Researcher: The target is the biotin carboxyl carrier protein of acetyl-CoA carboxylase from the PVC group, possibly one domain of it.

Target sequence: MVGTFYKSPSPDADAYVKVGDSVDEGTVICIIEAMKVMNQIKADKSGVIQRILVDDATPVEFGQGLFVIA

Starting antibody Fv: VH: QVQLQESGPGLVKPSETLSLTCTVSGYPYDLKLIWGWIRQPPGKGLEWIGSIYGPTMTSYNPSLKTRVTISVDTSKNQFSLKLSSVTAADTAVYYCARTDKASSGSSKKKRFAFAIWGQGTMVTVSS VL: QSALTQPPSASGSPGQSVTISCTGTSSDIGGNDYVSWYQQHPGKAPKLMIYEVSKRPSGVPDRFSGSKSGNTASLTVSGLQAEDEADYYCSSYVSKGILVFGGGTKLTVL

Structure prediction before any mutation:
Amino acid sequence: MVGTFYKSPSPDADAYVKVGDSVDEGTVICIIEAMKVMNQIKADKSGVIQRILVDDATPVEFGQGLFVIA
Amino acid sequence: QVQLQESGPGLVKPSETLSLTCTVSGYPYDLKLIWGWIRQPPGKGLEWIGSIYGPTMTSYNPSLKTRVTISVDTSKNQFSLKLSSVTAADTAVYYCARTDKASSGSSKKKRFAFAIWGQGTMVTVSS
Amino acid sequence: QSALTQPPSASGSPGQSVTISCTGTSSDIGGNDYVSWYQQHPGKAPKLMIYEVSKRPSGVPDRFSGSKSGNTASLTVSGLQAEDEADYYCSSYVSKGILVFGGGTKLTVL
């Protein structure tokens, strides 16, 4: 899908995750806004956030990588 | 130096939609900043209407939320306010404003205070 | 809507100091450091004087200072000058990107 990547649920909130954080499968890691719906995106595996591949408030496409978790 | 200028009709009839545009010049519309609309009824205090972060993340004053839409058009360096179903209580000076860029790396993004303001435009709601 | 409480007026003579209070709750002033102060002269747009409780933007004199304790933020203007006569507003985030302003304080320089 085509949408907009957001690191946090609101401007005054901290980012869901940062590089170095441990996450579990199902941990909310970002928002993708599409068609005015703010979709919570969850990690699909456990691990440590190694990289965040997209910038806040930028467009993203279907299948685009967002995070590197290892 | 960034400049903000509000534009739109100065007179709006009751029950209609107030529509304002903020045009940004001197610097491109920066999606990584927070852009807001604030109003001030004559002789009264400031009231935050709403803000937008990025192209789509909006926040609205709960007392106005059902009537407010804020949107951005980066290709025109503009963002807009629509306030529907206006009454005399909506008569005010309307300001657009922007936060400043985050400080250096000593802290995370700190862009929550409106550093840059337009001059304001008076909107009167009257028959 | 929730509002932050400020005294409606304050005054001082040239050279003195004045402190303007801004009282909220644990959900706003007490809950975050996104507290700001704005100065507004008649007929003009507001000007940011203090952000993040105590920080000054470039170009704001150091005689303007901010602080908070618990649910109350304070703006202190020292060395009062005639041009400091204006309305002063505090603001704070509440939650979910929602911002509130105080009711404003008219500062008179005698």

Modeller: None of these binders has been made or tested; their structures and binding effects are all predictions.

Researcher: Numbering each chain sequentially, is light-chain Y93→F predicted to give the target a stronger partner than the starting design?

Modeller: No, an equivalent one. Either ring packs against target D12 from CDR-L3, so the hydroxyl seems dispensable here. Light-chain K96 gains a backbone hydrogen bond to D12, while heavy-chain K32 stops packing on target A57. The starting design stays.

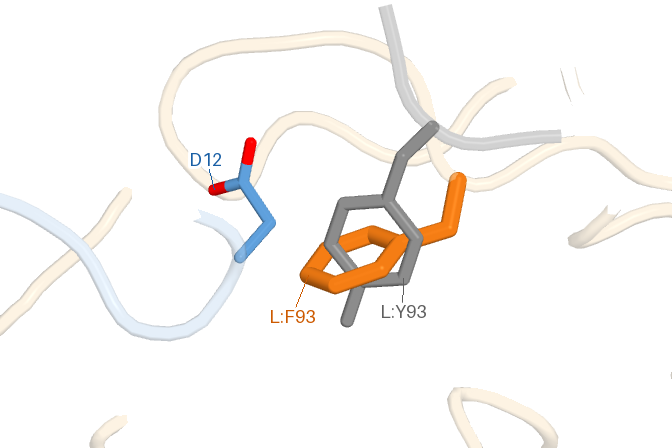
Light-chain Y93→F beside target D12, with the old side chain gray, the new one orange and target residues blue. Each close-up shows one of several predicted models, with close polar atoms joined by dashes; only those that persist from model to model count as bonds in the text.

Researcher: Would light-chain S95→K change the predicted binding?

Modeller: No, essentially not. Serine and lysine both only graze target D12 from CDR-L3. The added positive charge finds no steady salt bridge, and the mutation is not kept.

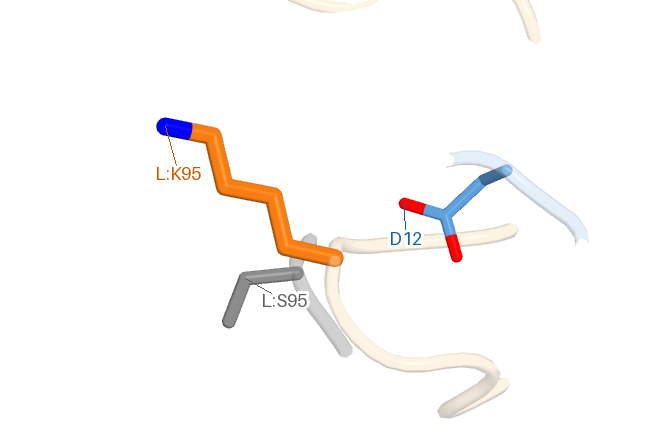
Light-chain S95→K near target D12.

Researcher: Do heavy-chain A113→D and A115→G together leave the modelled affinity intact?

Modeller: It actually increases, making this the best design so far. Neither CDR-H3 position has steady contact with the target before or after, so the contacts don't explain the gain. An added charge and a more flexible backbone might alter how the loop sits, but neither mutation can be credited alone. Both carry forward.

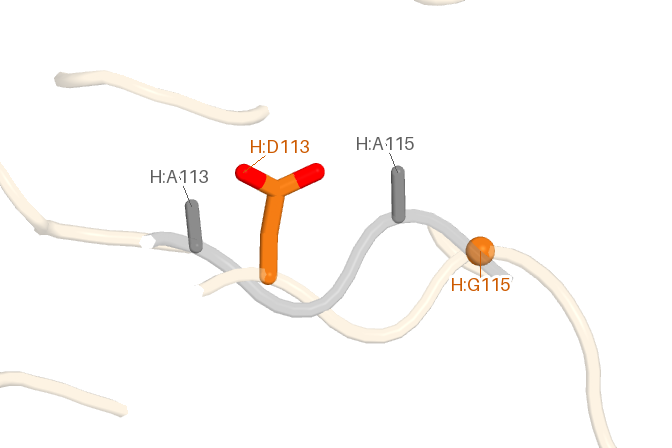
Heavy-chain A113→D and A115→G, with no target residue close enough to draw.

Researcher: Does heavy-chain G105→S make a stronger predicted partner than the best design so far?

Modeller: No, a comparable one. This part of CDR-H3 makes no lasting target contact with either residue, and apparently tolerates a small polar side chain. Glycine stays.

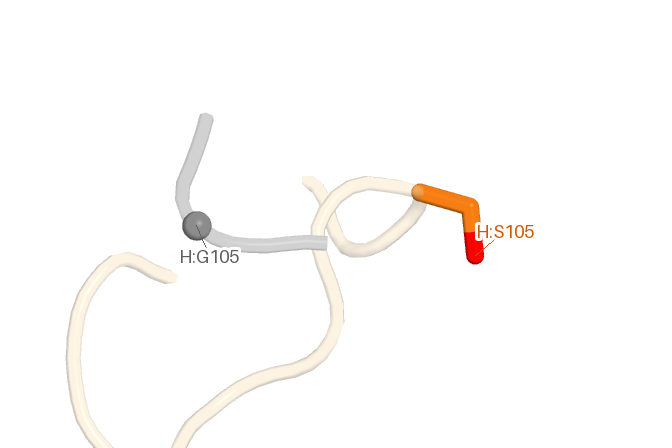
Heavy-chain G105→S, with the old binder laid onto the new pose and no target residue close enough to draw.

Researcher: Would heavy-chain M57→Y with light-chain S95→N be expected to bind any differently?

Modeller: Yes, far more weakly. In CDR-H2, M57 makes a backbone hydrogen bond to target Y6 and packs against target Y6, P9, S10, P11 and M38. Tyrosine keeps all that except P9, while light-chain position 95 still only brushes target D12. Flexible methionine may follow this surface better than a rigid ring, though the paired mutations leave the cause uncertain. Neither is kept.

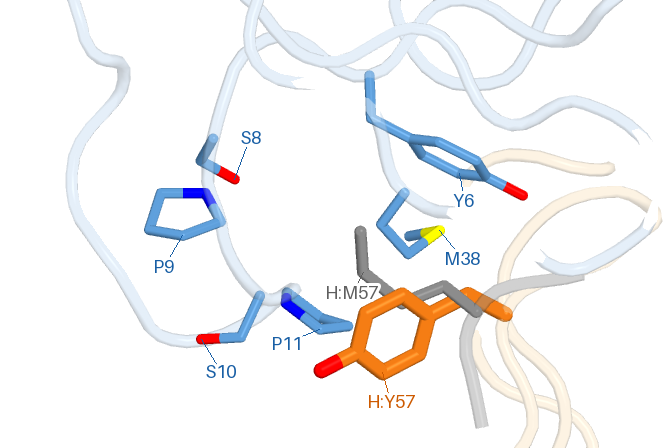
Heavy-chain M57→Y among target Y6, S8, P9, S10, P11 and M38.

Researcher: Does the predicted affinity survive heavy-chain P55→L?

Modeller: No, it drops sharply. This CDR-H2 proline rests against target T4 and A57, both in strands. Leucine loses both contacts and merely skims target Y6. Proline's compact ring probably supplies a close fit and a backbone constraint that leucine cannot, so it stays.

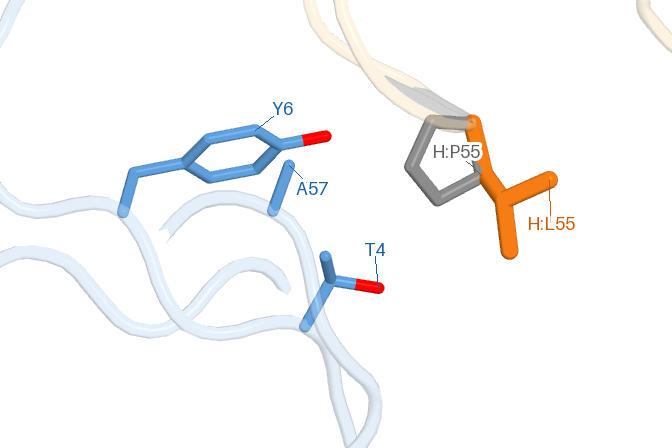
Heavy-chain P55→L near target T4, Y6 and A57.

Researcher: Is heavy-chain L31→V predicted to give the target a stronger partner?

Modeller: No, much the same one. Both hydrophobic residues make only glancing contact with target A57 from CDR-H1, so shortening the side chain seems to cost little. Leucine is retained.

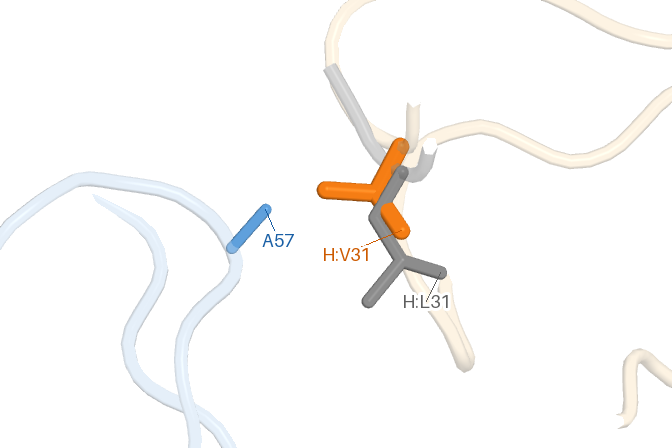
Heavy-chain L31→V near target A57.

Researcher: Would light-chain L99→F alter the modelled binding?

Modeller: Yes, it strengthens, and this variant becomes the best design so far. Neither residue contacts the target steadily, but light-chain K96, also in CDR-L3, now packs against target S10. The larger aromatic side chain may help indirectly by supporting the loop.

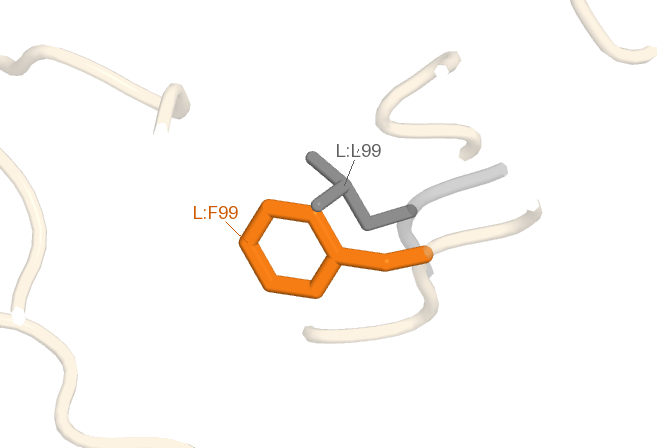
Light-chain L99→F, with no target residue close enough to draw.

Researcher: Do heavy-chain K110→R and light-chain Y93→R preserve the expected affinity?

Modeller: No, it falls steeply. In the best design so far, K110 in CDR-H3 packs on target P11, and Y93 both packs against and hydrogen-bonds to target D12. R110 keeps its packing and adds a hydrogen bond to the P11 backbone and a salt bridge to target D56. R93 trades the tyrosine's contacts for a salt bridge to D12.

Meanwhile, heavy-chain M57 loses P11, and light-chain K96 loses both its packing on target S10 and its backbone bond to D12. The new charge pairs apparently cannot repay the disturbed fit, though neither arginine can be blamed alone. Both are discarded.

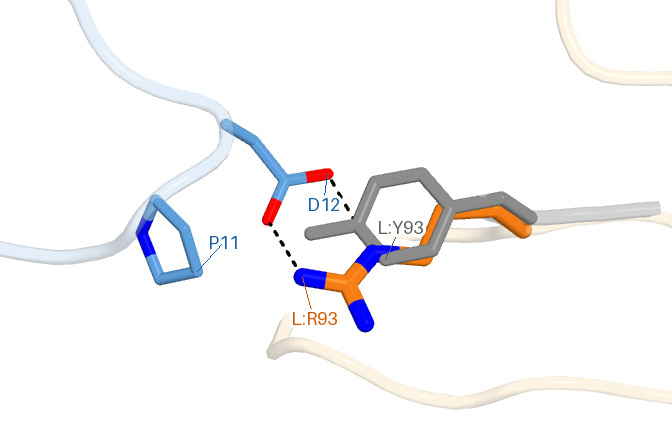
Light-chain Y93→R beside target P11 and D12.

Researcher: Does heavy-chain F112→R yield a stronger partner in the predictions?

Modeller: No, a much weaker one. F112 in CDR-H3 packs against target P11 and D12. Arginine replaces that with a hydrogen bond to the P11 backbone and a salt bridge to D12, and heavy-chain K110 also loses its packing on P11. This target loop seems to favor a nonpolar face here over a complementary charge, which is costly to strip of water. Phenylalanine stays.

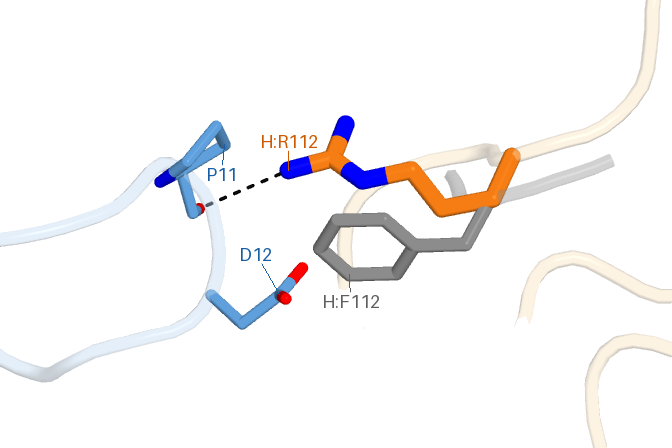
Heavy-chain F112→R beside target P11 and D12.

Researcher: Would heavy-chain Y53→H be expected to bind differently from the best design so far?

Modeller: Yes, much more weakly. Y53 in CDR-H2 packs against target Y6, P11 and D56 and hydrogen-bonds to D56. Histidine keeps the packing on Y6 and P11 and adds a backbone bond to Y6, but loses D56, probably for lack of reach. Heavy-chain K32 also loses its salt bridge to target D55, and heavy-chain K110 comes off P11. Tyrosine is retained.

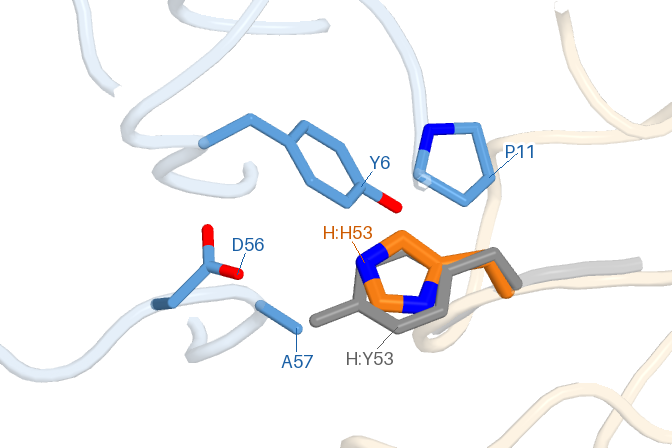
Heavy-chain Y53→H among target Y6, P11, D56 and A57.

Researcher: Does heavy-chain K32→M leave the computed affinity intact?

Modeller: No, it drops. K32 in CDR-H1 forms a salt bridge with target D55. Methionine is similar in length but uncharged, and only grazes target D56; heavy-chain K110 again loses its packing on target P11. The positive charge appears useful at this acidic patch, so lysine stays.

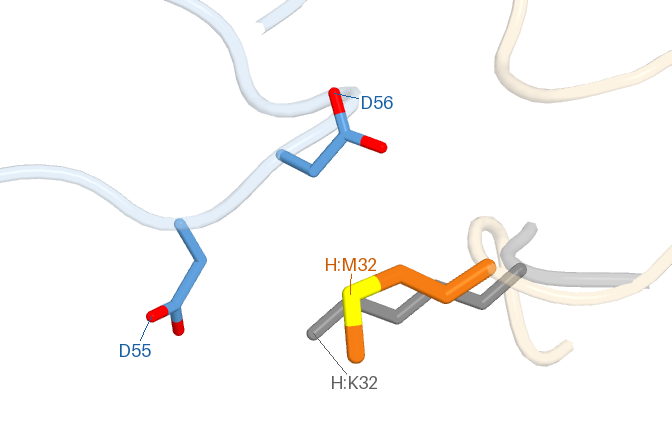
Heavy-chain K32→M near target D55 and D56.

Researcher: Is light-chain G97→L predicted to make a stronger partner?

Modeller: Yes, and it carries forward into a new best design so far. The CDR-L3 glycine hardly reaches target P11 and D12, whereas leucine packs against P11. Covering the nonpolar proline ring plausibly explains the gain, even though heavy-chain M57 gives up its own contact with it.

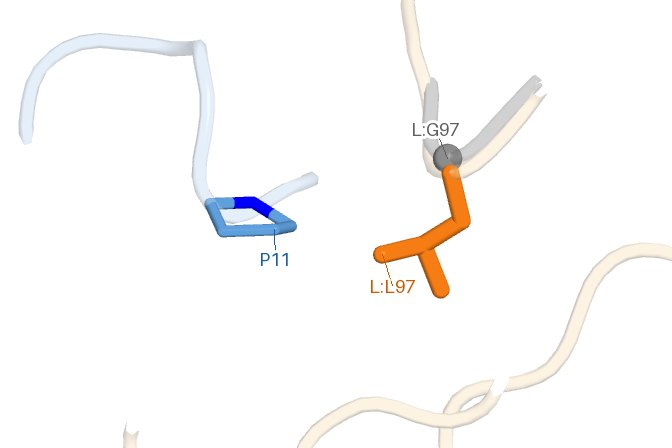
Light-chain G97→L beside target P11.

Researcher: Would light-chain Y93→N make any difference to the predicted binding?

Modeller: Yes, it is far weaker. Tyrosine packs against and hydrogen-bonds to target D12, but the asparagine variant has no reliable pose, so its contacts cannot be described. Since phenylalanine was tolerated in the starting design, losing the ring is a likelier cause than losing the hydroxyl. The mutation is dropped.

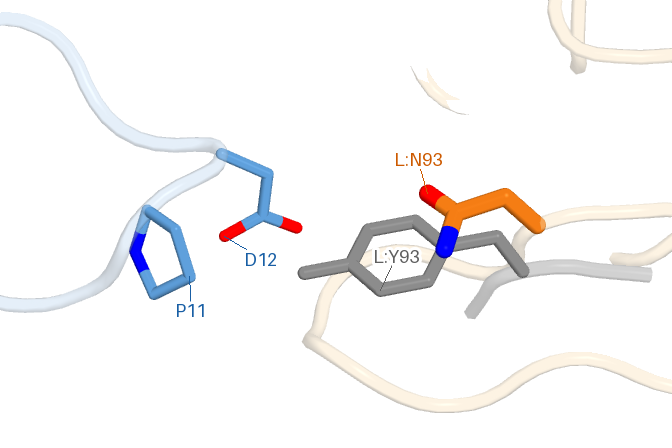
Light-chain Y93→N near target P11 and D12.

Researcher: Does the modelled affinity hold up with heavy-chain Y53→W?

Modeller: No, it falls a long way. Tryptophan still packs against target Y6, P11 and D56, and adds packing on target S10 and a backbone bond to Y6. Heavy-chain K110 gains a salt bridge to D56 too. But tyrosine's hydrogen bond to D56 disappears, heavy-chain P55 leaves target A57, and heavy-chain T56 loses both hydrogen bonds to Y6.

The bulkier ring probably displaces its CDR-H2 neighbors. Histidine also lost the D56 hydrogen bond, which suggests that tyrosine's size and hydroxyl both matter, and it stays.

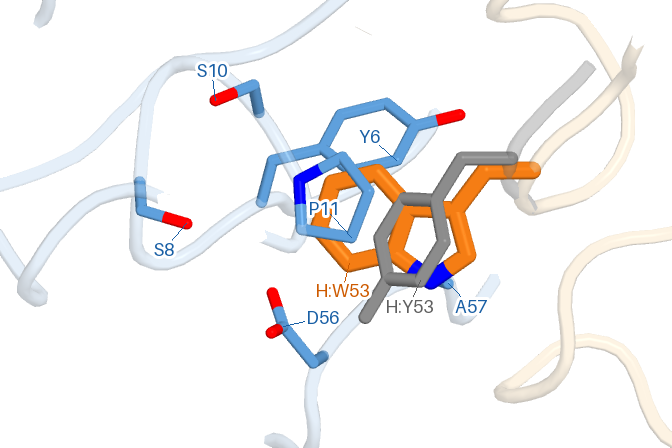
Heavy-chain Y53→W among target Y6, S8, S10, P11, D56 and A57.

Researcher: Are light-chain Y93→W and K96→N together expected to give the target a stronger partner?

Modeller: No, a far weaker one. Tryptophan keeps the packing against target D12 but not the hydrogen bond. Asparagine loses lysine's packing on target S10 and its backbone bond to D12, which it now scarcely touches. CDR-L3 seems to loosen its hold, though the two effects cannot be separated. Neither mutation is kept.

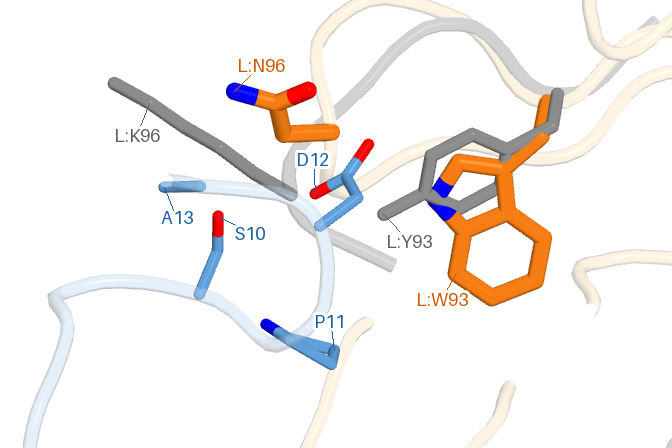
Light-chain Y93→W and K96→N near target S10, P11, D12 and A13.

Researcher: Which design is best overall?

Modeller: The one carrying heavy-chain A113→D and A115→G with light-chain L99→F and G97→L. It is predicted to bind far better than the start, with a confidently modelled interface.

Final sequence: VH: QVQLQESGPGLVKPSETLSLTCTVSGYPYDLKLIWGWIRQPPGKGLEWIGSIYGPTMTSYNPSLKTRVTISVDTSKNQFSLKLSSVTAADTAVYYCARTDKASSGSSKKKRFDFGIWGQGTMVTVSS VL: QSALTQPPSASGSPGQSVTISCTGTSSDIGGNDYVSWYQQHPGKAPKLMIYEVSKRPSGVPDRFSGSKSGNTASLTVSGLQAEDEADYYCSSYVSKLIFVFGGGTKLTVL

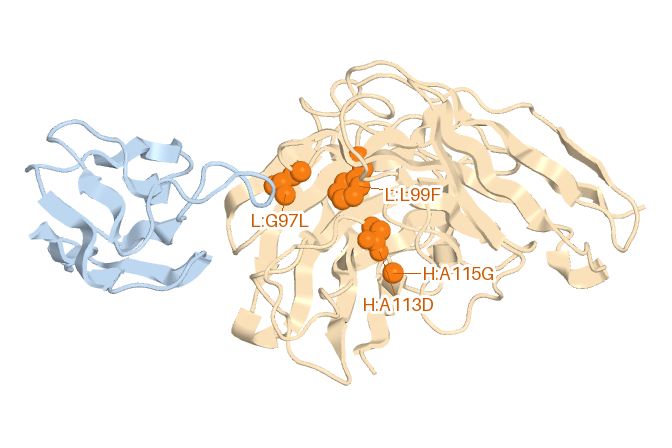
The whole final complex, with the target pale blue, the binder pale orange and side chains that differ from the start as orange spheres.

Researcher: What does this target want from a binder?

Modeller: The predictions favor close packing around the target loop from P9 to D12. Target P11 is surrounded by heavy-chain I34, Y53, K110 and F112 and light-chain L97, largely through nonpolar surfaces. Target D12 suits aromatic neighbors at heavy-chain 112 and light-chain 93, with light-chain K96 bonding to it through the backbone and packing on target S10.

In CDR-H2, they favor tyrosine at heavy-chain 53 to bond to target D56 and compact proline at 55 against target T4 and A57. The design also keeps heavy-chain T56 hydrogen-bonding to target Y6 and E33, and flexible M57 lying across Y6, P9, S10 and M38. A positive charge suits heavy-chain 32, opposite target D55. Loop positions without target contact can help too, as light-chain F99 suggests.

The predictions argue against trading the rings beside target D12 for arginine or a small polar residue, resizing heavy-chain Y53, replacing heavy-chain P55 with a bulkier side chain, or removing the charge of heavy-chain K32.